# Fitting an antibody to a mixed surface on a DUF1428 protein

How do you cover a surface that is oily in some places and charged in others? That is the problem posed by our target, a DUF1428 domain-containing protein from Alphaproteobacteria. The site is largely helical, with methionines and aromatic rings lying among acids, amides and bases. Burying the nonpolar groups is usually favorable, but any polar group buried along with them gives up water and needs something in return.

Here is the target: MSYVNDSVTPVPSDARDAYVASAKQAWALLAEYGALEISENWGDKVPSGQHTDFLRAVDLRDDETIVFSWVRWPDRDTAERCEAAMQNDHRFGALPMPFDGTRMIYGGFTNLFTARADDTPPR

And here is our starting antibody Fv: VH: QVQLQQSGGGLVQPGGSMKIFCAASGFTSELFRTDWVRQSPEKGLEWVAEINNPPKTTETYYAESVKGRFTITRDDSKSRMSLQMNSLRAEDTGIYYCSGLDEDTDYWGQGTTVTVSS VL: DIQLTQTPLSLPVSLGDQASISCRSSQSLYLWLALYSPHWYLQKPGQSPKLLIYKASNRASGVPDRFSGSGSGTDFTLKISSVEAEDLGVYFCSQRKYFRTFGGGTKLEIK

Co-folded model of the target and the binder:
């Protein structure tokens, strides 16, 4: 049963390239520990809501952009082993953080359902 | 139960060399990181060096104050770690602890005193 | 470098008192899909440091329930609900998000 770590990060709008560079370095390490994929998504149309929204969730500032991210693992045990190993593998701690990590939110999620548009036979 | 036993140490003159050792008993195969940490009245607890075993390779790291003078080595087949200390200075004086770090715990040796004095 | 600042440096108590020790990090101990949090140690005279609390709030094996840790980001606290004689010594916080650093220590001692 696959497992996903999701995060929402407030990133300075002028730090997009630095953020992507950091994410690629992080991917090399996450893949080494068995991650299956990573997705980093730059906010475009992120509306405000009545009760709450992505903007309030991270106390987004005027000069920042929401980044929505996920990492897929084969299972929870693999994700948890990597998280535990991060305590001792400071290559993770050496990663650039071109954002305020204290306002980032994240969590772990058990995959309930995944569907992909099927590739039809080759043309 | 992992236990770390240290040996070596003692008095050495400035500019001299010394090697100190740390041996593990009750060792599990999953020691990810081992460190040397020293303690002095002036600087308190100070990380000195570490050796890591990430999945693909072994990595070594040193504090700026000792880089180029100290060398950490680990032999996992013998559950043994050592610290070679060259060009010793008075400020290297202290109690040296080896420390083995696991996922949710760590282990400390009993300490080895190194005194660098004329 | 991540600096850790402990307060107070000395904490005189009577046995049975509650004690509270603060550790403040010069930068967030939070990183990339993971929370890095300080560990807490007790060092008794003539002994090596002994792990009390890992990842800010988890008690190490054999550590009594009177010890608790809390905090996040840059602010962390160790509490002892009722000080016993065996709790006396020097307390340190430490981080390993980057190269390992330690707080300056807090000496818990009898008034």

Numbering runs sequentially along each chain, without an antibody numbering scheme, and binder residues are labelled heavy or light. All the structures and binding effects we will discuss are computed, and none has been measured. In each trial, a script makes substitutions in the best design so far, which we call the reference.

## 1. Light L31I

We begin in CDR-L1 with light L31I, which scores above the starting design. The leucine only grazes target Phe92, Gly93 and Met97, whereas isoleucine settles against Phe92. Heavy Phe32 also picks up target Asn88. Leucine and isoleucine are isomers, so the benefit probably comes from where the side chain branches. This becomes our reference.

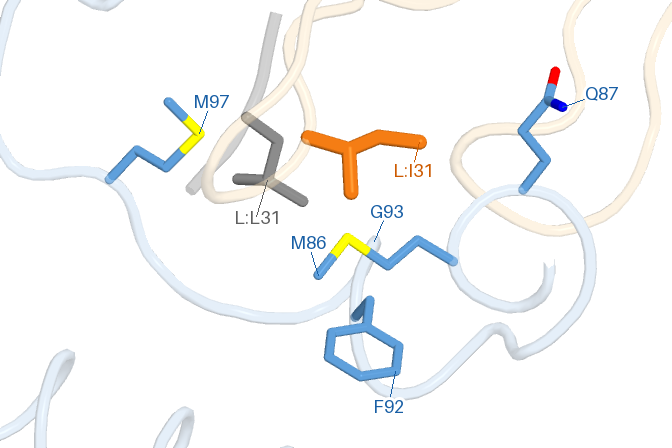
Light L31I near target Phe92, Gly93 and Met97, with the old side chain gray, the new one orange and target residues blue. Here and below, any dashes link polar atoms that lie close in one sampled model; the text follows the consensus of the predictions, so the two can differ.

## 2. Heavy P54Y/light A34R

The pair heavy P54Y/light A34R is predicted to bind more tightly, and we keep both. In CDR-H2, a proline with only glancing contacts becomes a tyrosine resting on target Asn88 and Asp89. In CDR-L1, where alanine hardly reaches target Tyr106, arginine lies against that ring and forms a salt bridge with target Glu83. Either could help, and this trial cannot divide the credit.

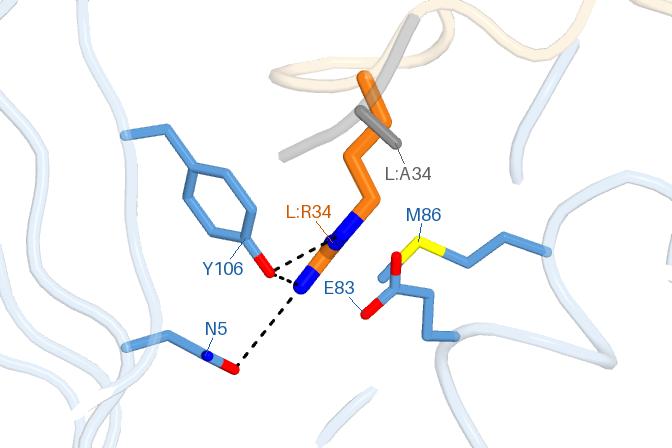
Light A34R with target Glu83, Met86 and Tyr106.

## 3. Light L33F

Light L33F scores above the reference and is carried forward. This CDR-L1 leucine already touches target Met104 and Tyr106. Phenylalanine keeps those neighbors and extends to target Leu30 and Met86. The likely explanation is that a larger, flat ring fills this hydrophobic patch more completely.

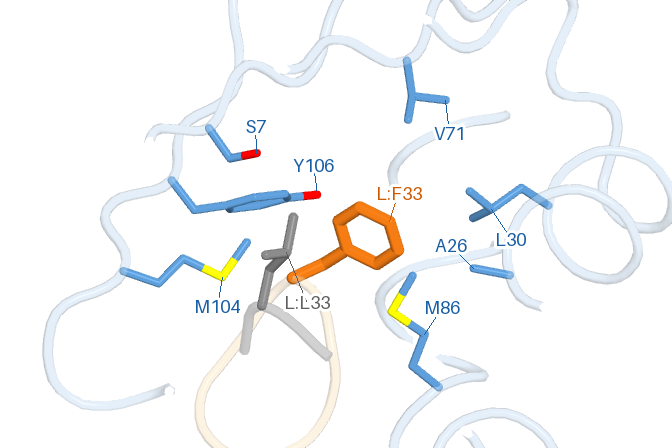
Light L33F among target Leu30, Met86, Met104 and Tyr106.

## 4. Heavy R33L/E103L

Heavy R33L/E103L scores about level with the reference, which stays. Heavy Arg33, in CDR-H1, hydrogen-bonds to the backbone of target Asn88. Heavy Glu103, in CDR-H3, touches target Ala84 and has backbone hydrogen bonds with Gln87 and Asn88. Neither leucine holds a lasting contact. Perhaps the original polar interactions only just repay the cost of shedding water, although the paired substitutions could also mask each other.

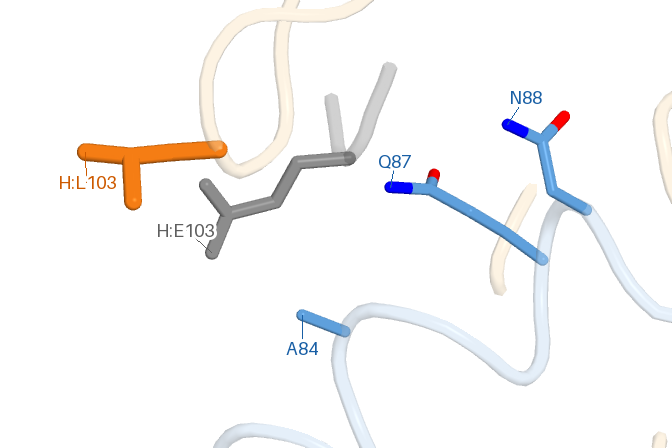
Heavy E103L beside target Ala84, Gln87 and Asn88.

## 5. Heavy Y54H

With heavy Y54H, predicted binding is essentially unchanged. In the current reference, the tyrosine lies against target Asp89 and Arg91 and hydrogen-bonds to His90. Histidine preserves that packing and bonds to Asp89 instead. One polar ring seems able to stand in for another here, and we stay with tyrosine.

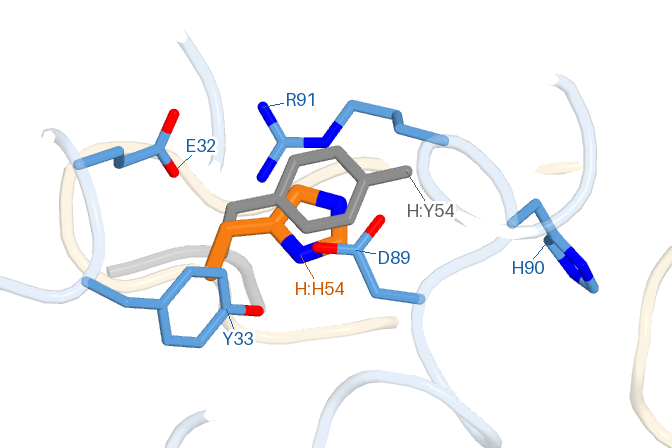
Heavy Y54H with target Asp89, His90 and Arg91.

## 6. Light K97I

Moving to CDR-L3, light K97I is predicted to bind more weakly. Lysine rests on target Gly93, while isoleucine merely brushes Gln87, His90 and Gly93. Light Ile31 loses its own contact with that glycine too. A long, flexible chain may follow this surface better than a short, branched one, so lysine remains.

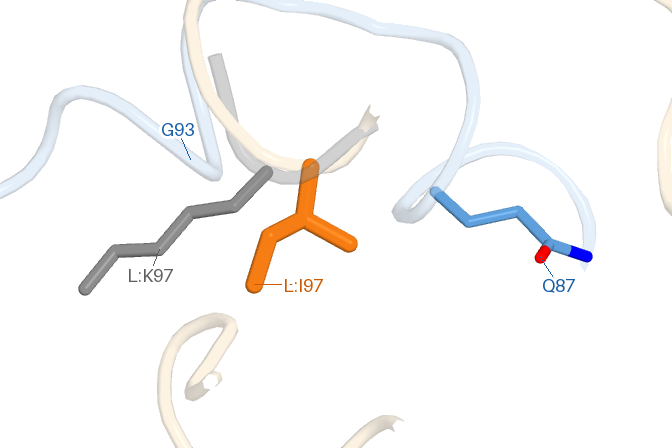
Light K97I near target Gln87 and Gly93.

## 7. Heavy Y54W

Heavy Y54W scores below the reference and is set aside. Tryptophan hydrogen-bonds to target Tyr33 and lies against Tyr33, Ala85, Asn88 and Asp89. That sounds generous, but the tyrosine's contacts with target His90 and Arg91 disappear, and neighboring heavy Pro55 comes away from target Glu32 and Tyr33. Since histidine is tolerated, we might infer that the bulkier fused rings disturb how this loop sits.

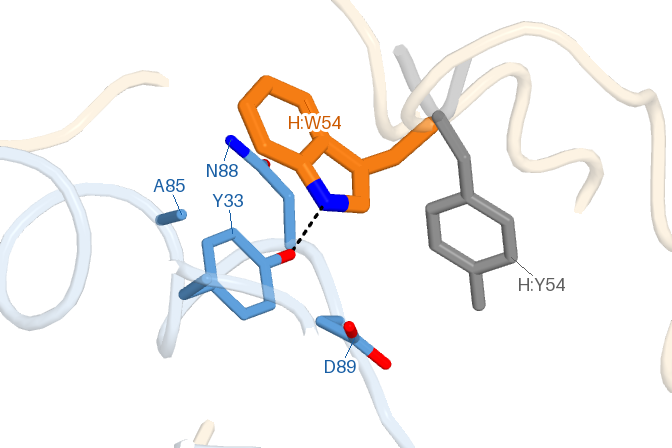
Heavy Y54W with target Tyr33, Ala85, Asn88 and Asp89, the old binder superimposed on the new pose.

## 8. Light R34Y

Back in CDR-L1, light R34Y is predicted to bind more weakly. Tyrosine touches target Glu83, Met86 and Gln87 and hydrogen-bonds to Gln87, but a neutral ring cannot keep the salt bridge to Glu83. Although heavy-chain contacts also shift, the simplest reading is that the charge pair is worth more than the added packing. We keep arginine.

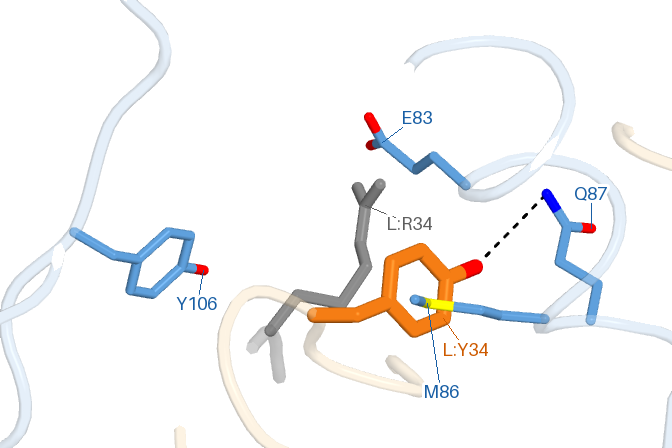
Light R34Y beside target Glu83, Met86, Gln87 and Tyr106.

## 9. Heavy R33K

Heavy R33K roughly ties with the reference and is not adopted. Like arginine, lysine donates a hydrogen bond to the backbone of target Asn88, and it also leans on that residue. Nearby, target His90 loses a hydrogen bond from heavy Glu50 and gains contact with light Tyr98. Together with trial 4, this suggests that heavy position 33 is fairly permissive.

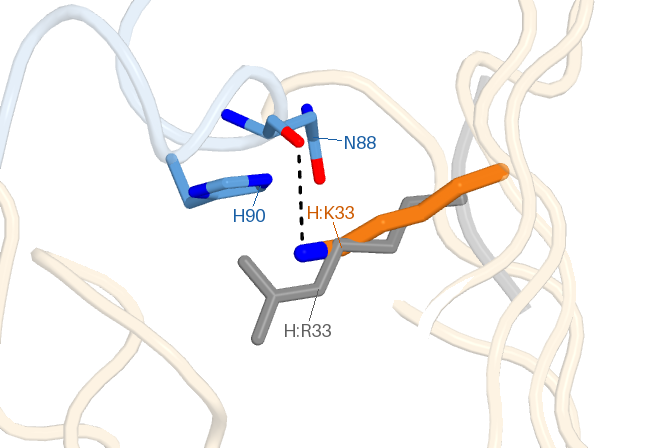
Heavy R33K near target Asn88 and His90.

## 10. Light K97Y

Light K97Y scores below the reference. The tyrosine lies against target Gln87, abandoning the lysine's contact with Gly93, and several heavy-chain contacts rearrange. Both a branched and an aromatic replacement have now fallen short. Lysine stays, though we cannot tell whether its shape or its charge matters more.

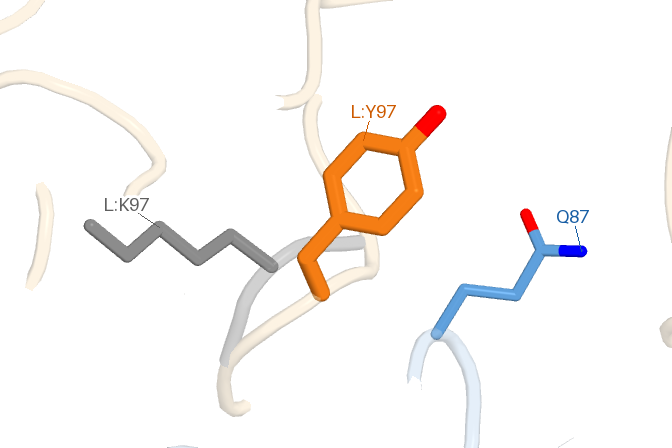
Light K97Y with target Gln87, the old binder superimposed on the new pose.

## 11. Light R96S

Next door in CDR-L3, light R96S is predicted to bind more tightly and becomes the reference. Notice that we give up a hydrogen bond: arginine makes one to target Asn88, while serine only skims Gln87. Meanwhile, light Trp32 leaves target Tyr19 and gains Met86 and Phe92. Removing a large charged side chain may let the light chain seat better on the hydrophobic patch.

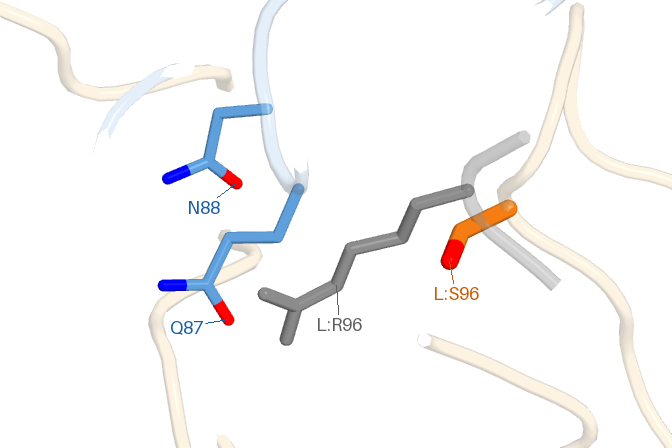
Light R96S beside target Gln87 and Asn88.

## 12. Light Y98W

Light Y98W, also in CDR-L3, scores below the reference, so tyrosine is retained. Both rings rest on target His90 and Ala94, and no contact changes elsewhere. The contacts do not explain this result.

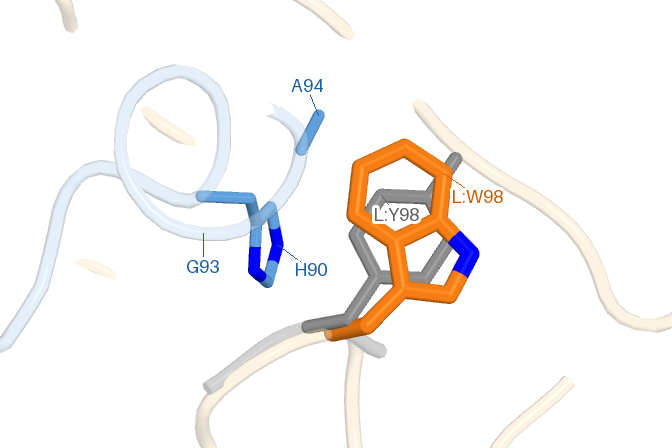
Light Y98W with target His90, Gly93 and Ala94.

## 13. Heavy D104N/light L35I

The combination heavy D104N/light L35I is predicted to bind more weakly, and neither substitution is kept. Heavy position 104, in CDR-H3, has no persistent target contact before or after. In CDR-L1, the leucine has none either, and isoleucine just grazes target Tyr106. However, light Trp32 loses target Met86 and Phe92, and light Tyr36 loses Met86. The harm looks indirect, and we cannot assign it to either substitution.

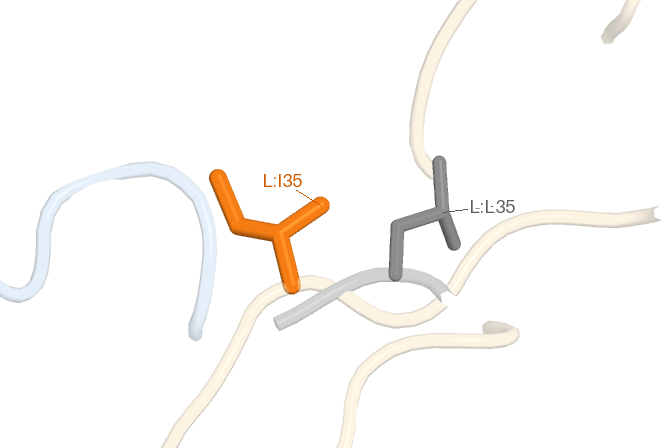
Light L35I, with no target residue near enough to be drawn.

## 14. Heavy F32S

Heavy F32S, in CDR-H1, scores above the reference and takes its place. By now the phenylalanine has no stable hold on the target, and serine only brushes target Asn88. Heavy Pro55 shifts from target Tyr33 to Arg91. A small polar residue may be easier to accommodate than an idle hydrophobic ring, but the contacts offer little explanation.

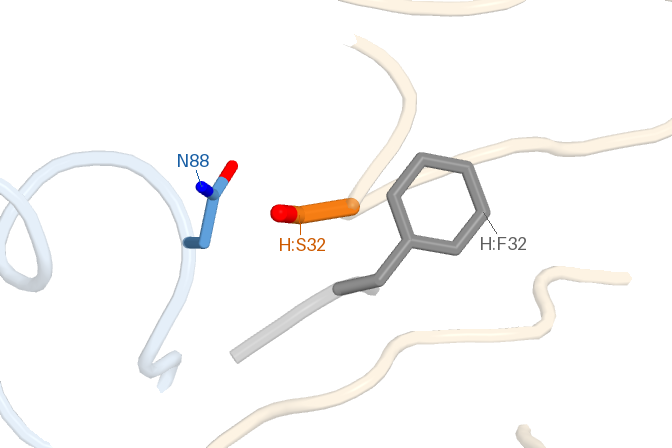
Heavy F32S near target Asn88.

## 15. Heavy S32T

At the same position, heavy S32T scores about the same as the reference. Threonine, like serine, makes only a glancing contact with target Asn88, and the other contacts are unchanged. The extra methyl group appears to be tolerated without adding anything, and we continue with serine.

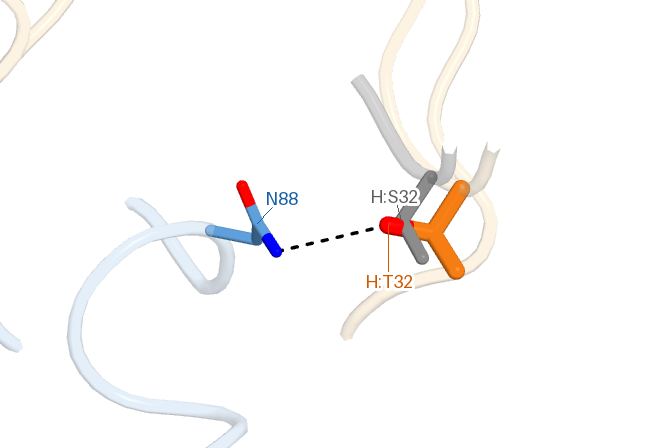
Heavy S32T beside target Asn88.

## 16. Heavy K56L/light Y98D

Heavy K56L/light Y98D scores far below the reference and is discarded. In CDR-H2, leucine touches target Glu32 as lysine does, but offers that acid no positive charge. In CDR-L3, aspartate loses the tyrosine's packing on target His90 and Ala94 and finds no lasting replacement. The missing ring is a natural suspect, but neither substitution is tested alone.

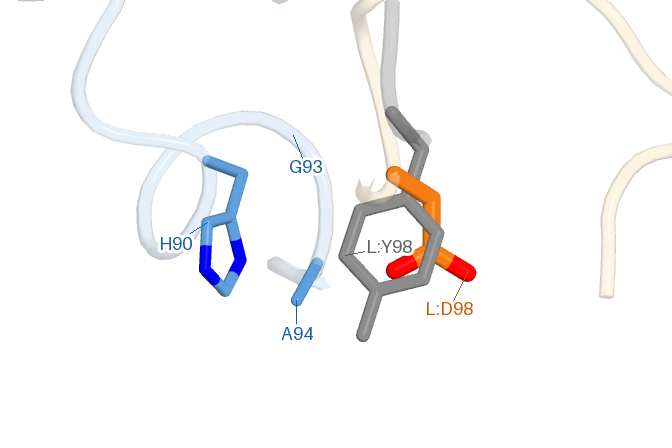
Light Y98D with target His90, Gly93 and Ala94.

## What this target wants from a binder

The best design overall comes from trial 14. It carries heavy F32S/P54Y and light L31I/L33F/A34R/R96S, scores far above the start, and has a confidently predicted interface.

Here is its sequence: VH: QVQLQQSGGGLVQPGGSMKIFCAASGFTSELSRTDWVRQSPEKGLEWVAEINNYPKTTETYYAESVKGRFTITRDDSKSRMSLQMNSLRAEDTGIYYCSGLDEDTDYWGQGTTVTVSS VL: DIQLTQTPLSLPVSLGDQASISCRSSQSLYIWFRLYSPHWYLQKPGQSPKLLIYKASNRASGVPDRFSGSGSGTDFTLKISSVEAEDLGVYFCSQSKYFRTFGGGTKLEIK

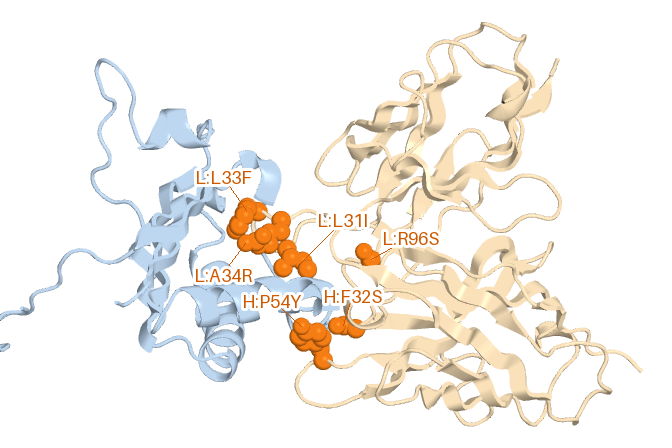
The whole final complex, with the target pale blue, the binder pale orange and side chains that differ from the start as orange spheres.

So how do we cover this mixed surface? For its oily part, the predictions favor a well-fitted hydrophobic CDR-L1. Branched light Ile31 meets target Phe92 and Gly93, and aromatic light Phe33 meets target Met104 and Tyr106. Between them, light Trp32, never itself substituted, spreads across a patch that includes target Met86, Phe92, Met97 and Phe99. Alongside, they favor a positive charge, with light Arg34 paired to target Glu83.

Around target His90, Gly93 and Ala94, the preferred residues among those tried are light Lys97 and Tyr98. Heavy Glu50, heavy Tyr61 and light Phe99 also contact that histidine, though their importance is untested. Near target Asp89, heavy position 54 suits a single polar ring, either tyrosine or histidine. Small polar side chains are favored at light 96 and heavy 32, even though they scarcely reach the target.

The predictions argue against tryptophan at heavy 54 or light 98, against trading the salt bridge for a ring, and most strongly against combining leucine at heavy 56 with aspartate at light 98. On this surface, they favor matching size and charge to each spot over simply adding bulk or hydrogen bonds.